# Nanobody variants against an acyl carrier protein

The target, an acyl carrier protein: MPAFVRAFTDLLAAGALWISRPGIRAPGPFRGRPCQGRAWRRAFPHAGKEEIRDFLDMFAGSFLLHAGERLRFAPEDRILDVYAARYPRKGGLGVDAMELEVLALETRGRYGVDLEAIWSEHLTLGELFAACRSGERLPPR

The starting nanobody (numbered sequentially, not by an antibody scheme): QLQLVESGGGLVQAGGSMRLSCAASRNLNPYQFGWHRQAPGKQRELVAKILPVITDYADSVKGRFTISRDNTKNTVYLQMNSLKVEDTAVYYCAARNIFTGATYWGQGTQVTVSS

This is the structural model for those sequences.
Amino acid sequence: MPAFVRAFTDLLAAGALWISRPGIRAPGPFRGRPCQGRAWRRAFPHAGKEEIRDFLDMFAGSFLLHAGERLRFAPEDRILDVYAARYPRKGGLGVDAMELEVLALETRGRYGVDLEAIWSEHLTLGELFAACRSGERLPPR
Amino acid sequence: QLQLVESGGGLVQAGGSMRLSCAASRNLNPYQFGWHRQAPGKQRELVAKILPVITDYADSVKGRFTISRDNTKNTVYLQMNSLKVEDTAVYYCAARNIFTGATYWGQGTQVTVSS
Repeated sequence: MPAFVRAFTDLLAAGALWISRPGIRAPGPFRGRPCQGRAWRRAFPHAGKEEIRDFLDMFAGSFLLHAGERLRFAPEDRILDVYAARYPRKGGLGVDAMELEVLALETRGRYGVDLEAIWSEHLTLGELFAACRSGERLPPR
Repeated sequence: QLQLVESGGGLVQAGGSMRLSCAASRNLNPYQFGWHRQAPGKQRELVAKILPVITDYADSVKGRFTISRDNTKNTVYLQMNSLKVEDTAVYYCAARNIFTGATYWGQGTQVTVSS
């Protein structure tokens, strides 16, 4: 079997691997929490299980987290607290993290919700999910 | 669209303190704020930055400078203590929209530290 055929197959597998990216663990106080699925079902009893999962996959993906970390987060968690836990204050002047910019793009692209328009320092994951469920649309243009 | 106006600069003796203010024309919420400075003959450098729950500082000012914000006054502050002659510069306030990356600058305020 030619070596280039095997190498090409390995490149395809590597491409599939980084599409399902390994991600990192949930940061600090969120790491190691029990599964929060019950909290989500309690807060949104009429939401489908896949609906909640798809939203949390978007959030985890925007923060470069391993897909298995999606249920470390509860509806009452503040988005800025998750962001801050990734970037402790003890570093020097670091590179600006783009997670909030990615979240805004994904929220608009998947749900038609303008994250900036609903944003506050205290915005929770549950509040964002509720906005995504209601189909809150972006202003034209 | 976002307008930033710096104030509070002036002349101060080495070892002294000074507070700079940056008044924003809009709510601070969607913006990360930074203070930059440019000394004569040098490139502009970031000195401190703030997003509501995160602050960070250049090593040269760490422990002497404190950035803070007051959302009710739409104002960002830079408290500068233990000032040194090498802190002499024009200080600029900058704001970056955390969702779009759009960046806005103030006109600058002069800080002069005399020996």

All structures and effects on binding described here are a prediction model's presumably reasonable guesses, and none was measured.

## CDR3 and CDR2 against the target's helices

The first candidate made the mutation F99M in the starting design, which served as the reference, the best design so far. In CDR3, the binder's F99 nestled against target residues L100, A104, L115, E116 and W119. The F99M variant was predicted to bind the target far worse, and it could not be placed with confidence. Methionine is hydrophobic too, but its slim, flexible chain was probably a poor substitute for a flat ring on this largely nonpolar patch.

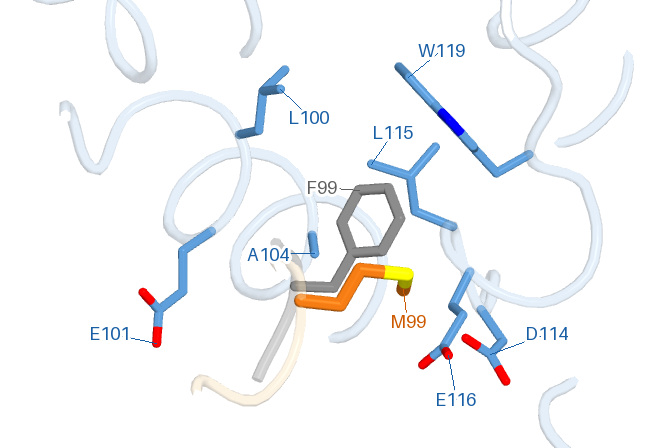
F99M laid onto the reference pose, with the old side chain in gray, the new one in orange, and target residues including L100, A104, L115 and W119 in blue. Here and below, any dashes link polar atoms that lie close in one sampled model; the description keeps to bonds found in a majority of the models.

The next candidate was I54L/N97F. The binder's I54, in CDR2, rested on target Y83 and A84, while N97, in CDR3, formed a hydrogen bond with target E116. Introduced into this binder, the pair was a predicted setback for binding. No reliable pose emerged. A phenylalanine side chain cannot replace asparagine's hydrogen bond, and leucine branches differently from isoleucine, so either mutation could have been responsible.

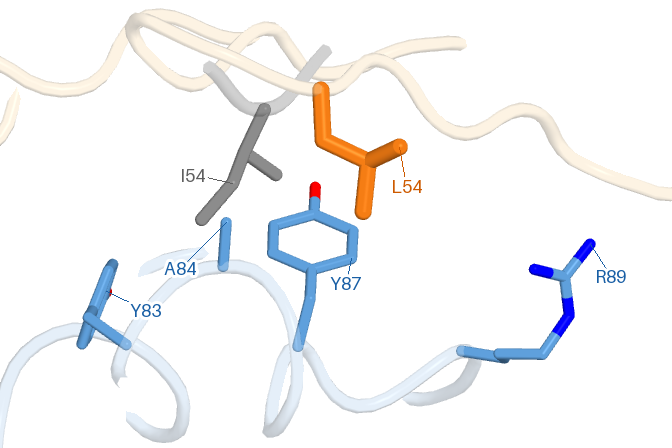
I54L beside target Y83, A84, Y87 and R89.

I54W/G101Y again replaced the binder residue lying against target Y83 and A84, along with a CDR3 glycine that only grazed target E101. With these mutations, the binder was expected to grip the target far worse. Its placement was uncertain. Two large rings may have crowded the interface, or CDR3 may have needed glycine's backbone freedom.

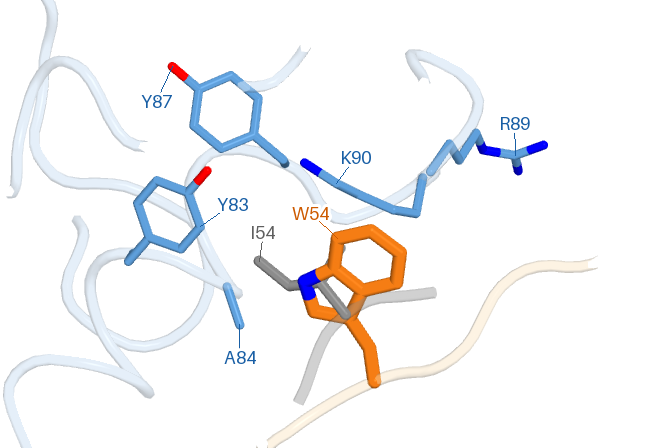
I54W with target Y83, A84, Y87, R89 and K90.

## Polar contacts across the CDRs

N29D changed a CDR1 asparagine that leaned against target E121. The mutation appeared to have essentially no effect on predicted binding, so the reference kept N29. The new aspartate put a negative charge close to that of target E121. Such a pairing is usually unfavorable, and the contacts did not explain why it was tolerated.

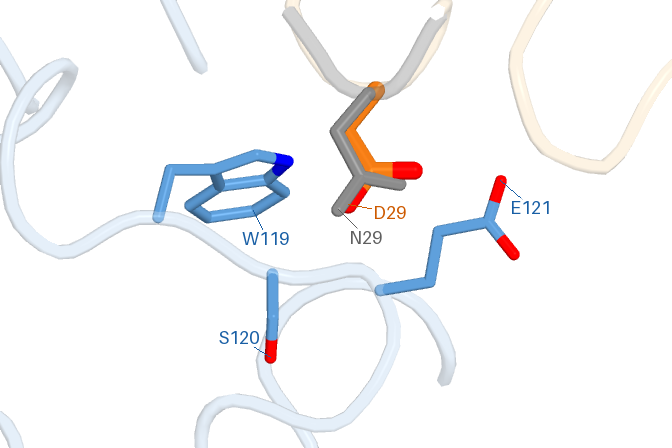
N29D next to target W119, S120 and E121.

K49I replaced a CDR2 lysine that donated a hydrogen bond to the backbone of G94, in a target loop. The K49I variant bound the target far worse in the prediction, with no trustworthy pose to inspect. Isoleucine has neither lysine's reach nor its charged amino group, so the mutation probably removed a tether to that loop.

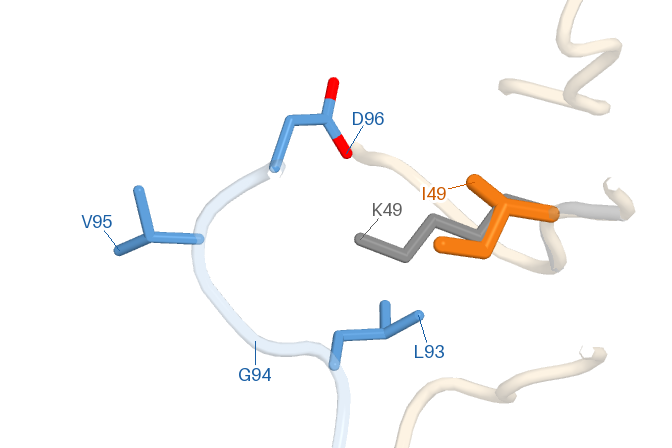
K49I superimposed on the reference pose, with target L93, G94, V95 and D96.

Q32E/N97R put charges in place of two neutral amides. The binder's Q32, in CDR1, had been hydrogen-bonded to target D96, and its N97 to target E116. In this binder, the combination was a large setback for computed binding. The new contacts could not be assigned. Glutamate may have repelled target D96, and arginine, although opposite in charge to target E116, may have been too long for the site. The two effects could not be separated.

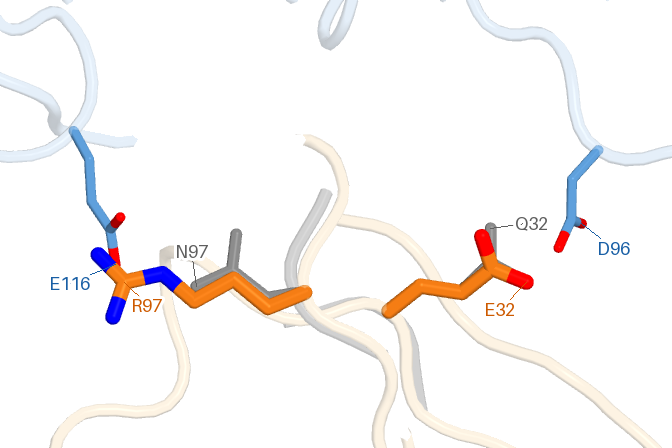
Q32E/N97R laid onto the reference pose, near target D96 and E116.

T100I altered a CDR3 threonine that brushed target E101 and E116. With T100I, the modelled binder gripped the target worse, and the starting design remained the reference. The variant's pose was too uncertain to interpret, but a small side chain with a hydroxyl plausibly suited these acidic neighbors better than a hydrocarbon did.

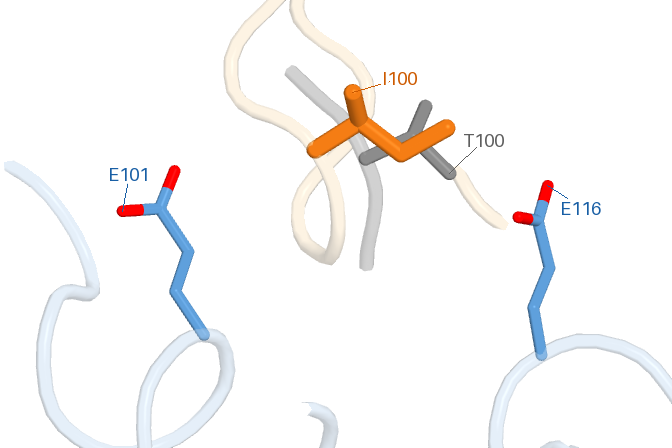
T100I with target E101 and E116.

## CDR2, CDR1 and the target's charged residues

V53D/T55I changed two CDR2 residues. The binder's V53 sat against target L80 and A84, and T55 made only glancing contact with target R89. The pair appeared to improve predicted binding, and this candidate became the reference. D53 formed a salt bridge with target R78, although it also lay near the negative charge of target D81. I55 formed a hydrogen bond to target R89 through its backbone. The salt bridge probably outweighed the repulsion, and isoleucine may have helped position the main chain, but neither mutation was tested alone.

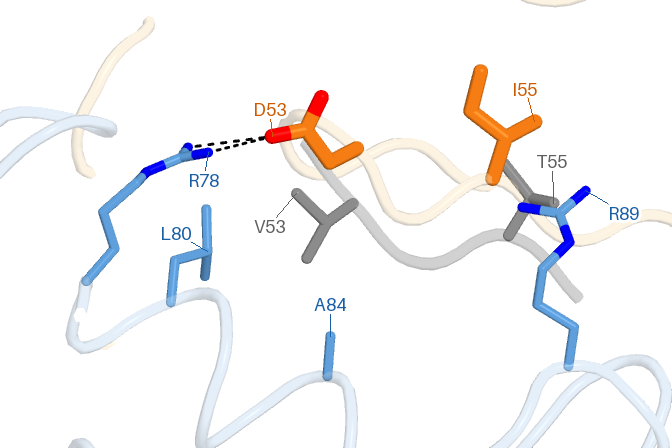
V53D/T55I among target R78, L80, A84 and R89.

D53L then replaced the aspartate that paired with target R78 and lay close to target D81. The D53L variant was computed to bind the target worse than the new reference. Leucine lost the salt bridge and only skimmed target L80 and D81. This suggested that the attraction to arginine was worth more than relief from the neighboring acid, and that a larger hydrophobic side chain found little to hold here.

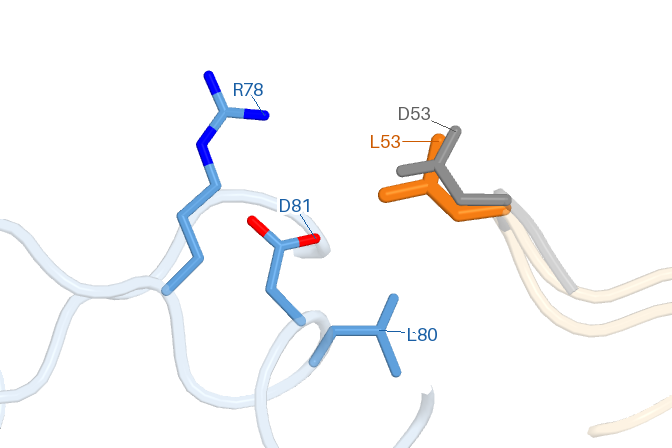
D53L beside target R78, L80 and D81.

N29S/Q32D shortened two CDR1 side chains. In this reference, N29 lightly touched target W119 and E121, and Q32 still bonded to target D96. Introduced together, the mutations were a setback for predicted binding. S29 made only faint contact with target W119, S120 and E121, D32 had no stable partner, and the binder's A58 lost its contact with target L93. Both candidates with an acid at binder position 32 were thus disfavored, which fitted repulsion from target D96, although each carried a second mutation.

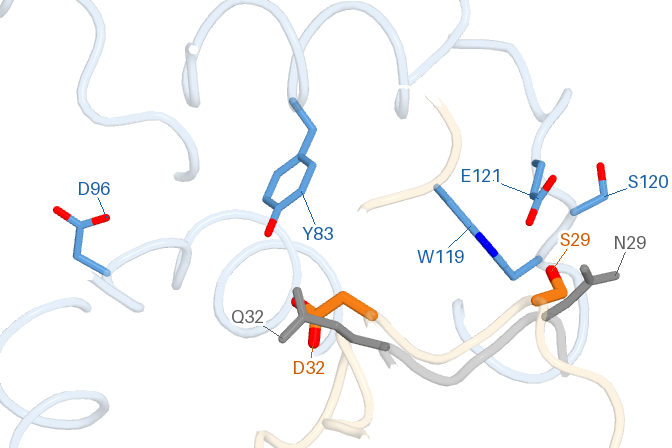
N29S/Q32D with target Y83, D96, W119, S120 and E121.

## Around the target's R89–D96 loop and acidic helix residues

I55L/Y57N changed the CDR2 residue whose backbone bonded to target R89, together with a tyrosine at the fringe of target G92 and L93. With this pair, the binder was predicted to grip the target far worse. Neither new residue kept a steady contact. The binder also lost the Q32 bond to target D96 and the A58 contact with target L93. Such scattered losses suggested a shift in how it sat, perhaps because one or both original side chains supported the shape of CDR2.

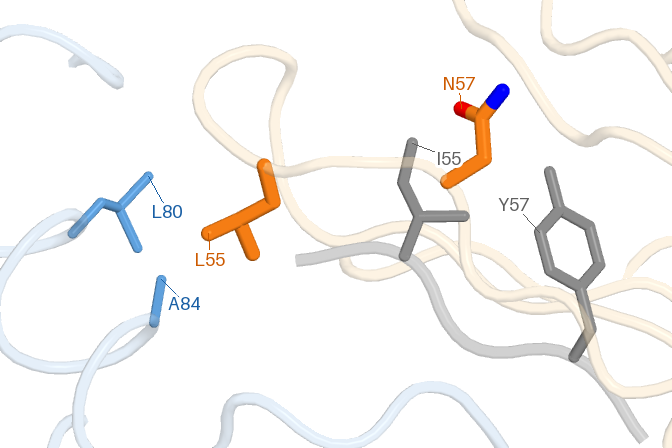
I55L/Y57N with the reference binder laid onto the new pose, showing target L80 and A84.

T100A trimmed the CDR3 threonine that lay just within reach of target E101 and E116. The mutation appeared to impair modelled binding severely. Alanine still grazed target E101, but Q32 again parted from target D96, and A58 from target L93. The slight local contacts did not account for so large an effect. Threonine's hydroxyl and branched shape may have helped hold CDR3 in position.

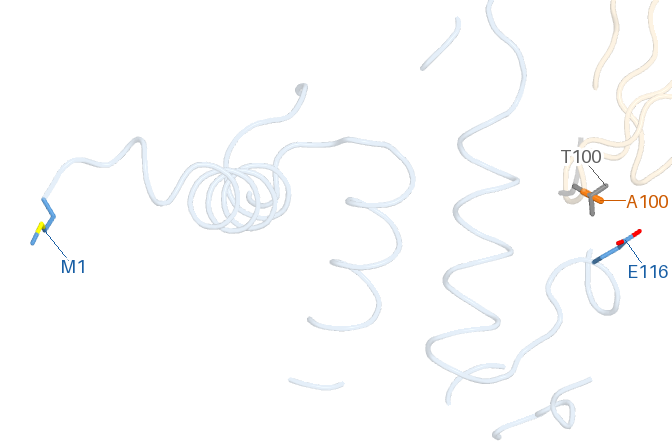
T100A with target M1 and E116.

K49N replaced the CDR2 lysine, which in this reference both bonded to the backbone of target G94 and formed a salt bridge with target D96. The K49N variant was expected to bind the target worse. Asparagine bonded to the backbone of target G92 instead. The binder's Q32 let go of target D96, and its D56 and A58 no longer rested on target L93. Taken with K49I, this suggested that the site needed lysine's length and positive charge, and that polarity alone was insufficient.

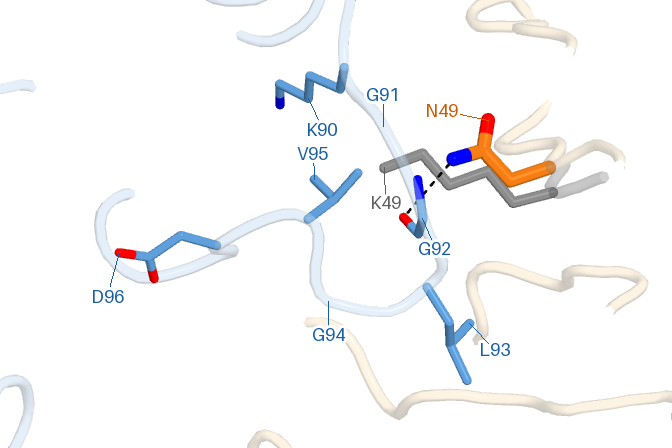
K49N along the target loop from K90 to D96.

## CDR3 and the surface around target E116

T100V exchanged the hydroxyl of the binder's T100, a marginal neighbor of target E101 and E116, for a methyl group. In this binder, that was a setback for computed binding. Valine kept both light contacts, yet the links from Q32 to target D96 and from A58 to target L93 disappeared. Valine nearly matches threonine in shape, so this comparison pointed to the hydroxyl, which isoleucine and alanine also lacked.

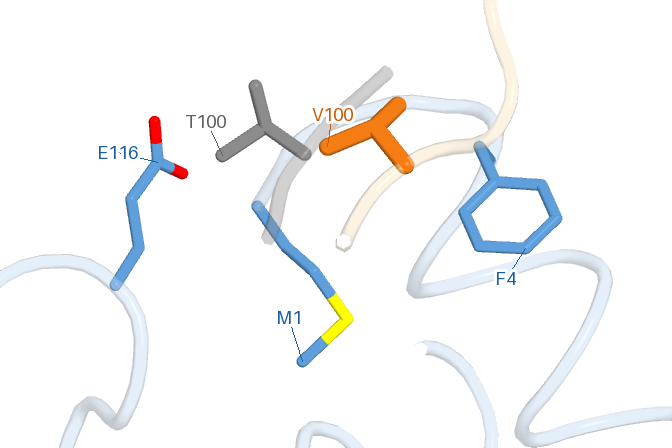
T100V with target M1, F4 and E116.

P30G/F99W altered CDR1 and CDR3 together. The binder's P30 lay against target E116, while F99 occupied the patch formed by target L100, A104, L115, E116 and W119. With both mutations, the binder's predicted grip was far worse, and no dependable pose was found. Tryptophan may have been too bulky, and glycine may have loosened a loop that proline had stiffened.

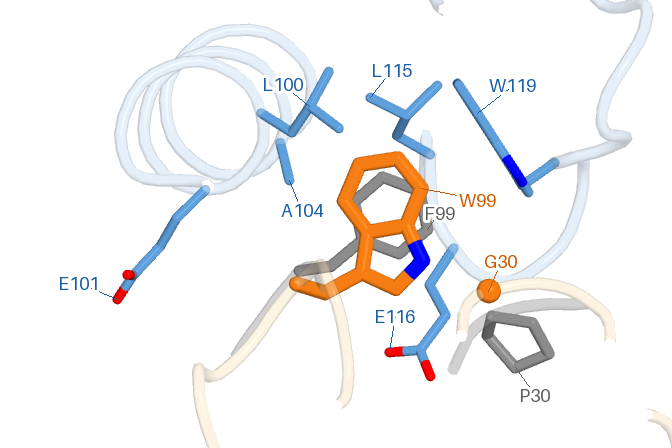
P30G/F99W near target L100, A104, L115, E116 and W119.

F99Y added just a hydroxyl to the binder's ring on that same patch. It appeared to impair predicted binding greatly, leaving the placement unresolved. A hydroxyl takes up room and is costly to bury without a hydrogen-bond partner. Alongside methionine and, less cleanly, tryptophan, this suggested a site closely matched to phenylalanine.

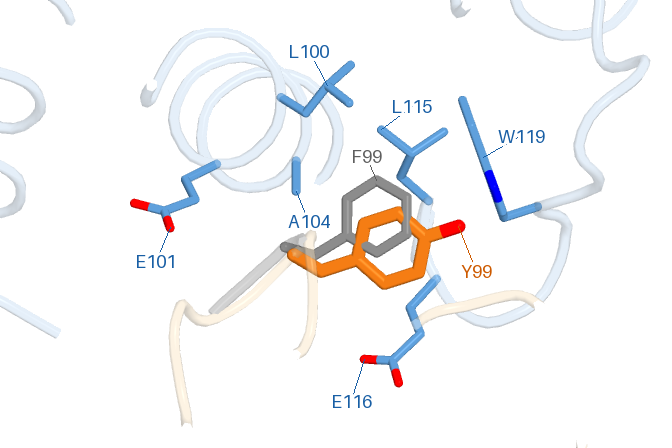
F99Y overlaid on the reference pose, among target L100, A104, L115, E116 and W119.

## CDR2 near target E121, and the base of CDR1

P52S replaced a CDR2 proline that pressed against target L80 and E121. The P52S variant was predicted to bind the target better, and it became the reference, retaining V53D/T55I. Serine stayed against target E121 and added a hydrogen bond to it, which proline could not donate. Meanwhile, the binder's D53 was no longer close to target D81, and I54 lost contact with target Y83. The new bond was a likely source of the gain, though a small rearrangement of CDR2 may have contributed.

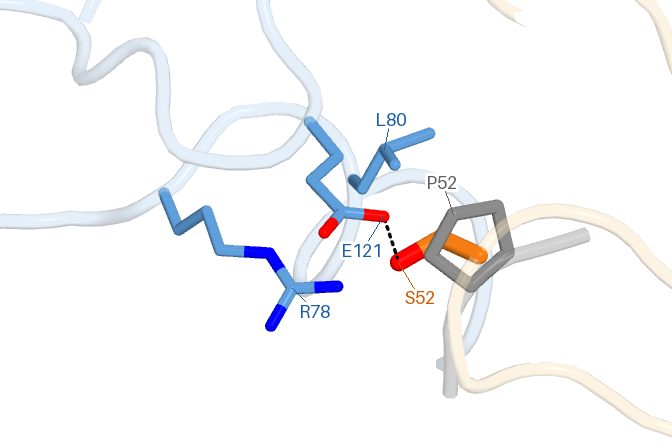
P52S beside target R78, L80 and E121.

F33V reduced the size of a CDR1 residue that had no consistent contact with the target. The mutation appeared to improve computed binding and was carried forward. Valine made no steady contact either, but the binder's I54 returned to target Y83, and D53 again approached target D81. These contacts did not clearly explain the gain. The smaller side chain may have acted indirectly, by changing how the nanobody supported its loops.

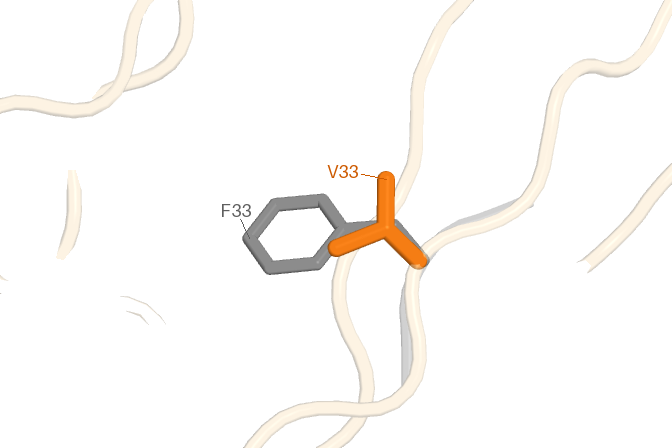
F33V, with no target residue near enough to be drawn.

## The whole interface

The best design overall carried F33V/P52S/V53D/T55I and was predicted to bind far better than the starting design, with a confidently modelled interface.

Its sequence: QLQLVESGGGLVQAGGSMRLSCAASRNLNPYQVGWHRQAPGKQRELVAKILSDIIDYADSVKGRFTISRDNTKNTVYLQMNSLKVEDTAVYYCAARNIFTGATYWGQGTQVTVSS

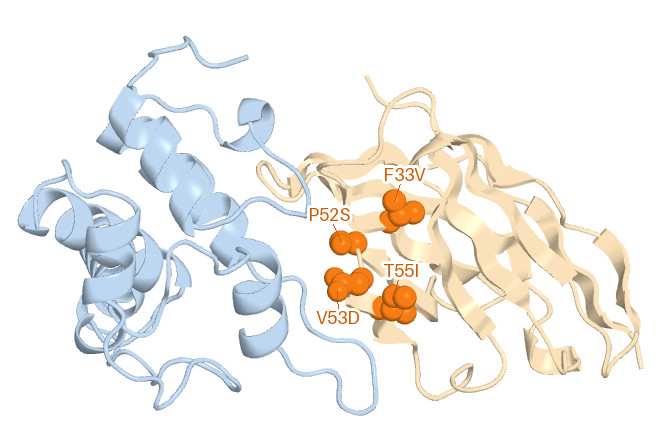
The final complex, with the target in pale blue, the binder in pale orange, and side chains that differ from the start as orange spheres.

On the target's hydrophobic patch around L100, A104, L115 and W119, the predictions favored phenylalanine at binder position 99, with I98 alongside. At target G94 and D96, they favored the long, positive side chain of binder K49. Further nonpolar contacts came from binder L51 and I54 on target Y83, and from L46 and A58 on target L93.

Around these, the favored design met the target's charges with suitable partners. A small hydroxyl side chain at binder position 52 bonded to target R78 and E121, an acid at 53 paired with target R78, and the backbone at 53 and 55 engaged target R89. The neutral amides Q32 and N97 bonded to target D96 and E116, respectively. The binder's R69 formed a salt bridge with target E121, and its R96 with target D96 and E101, although neither arginine was varied.

The predictions argued against replacing binder F99 even with similar residues, shortening K49, putting leucine at 53, or removing the hydroxyl of T100. Less certainly, because the mutations came in pairs, they disfavored an acid at 32 and bulky residues at 97. They also favored threonine at 100 and valine at 33 despite little or no contact with the target, probably because of how those residues shaped the binding loops.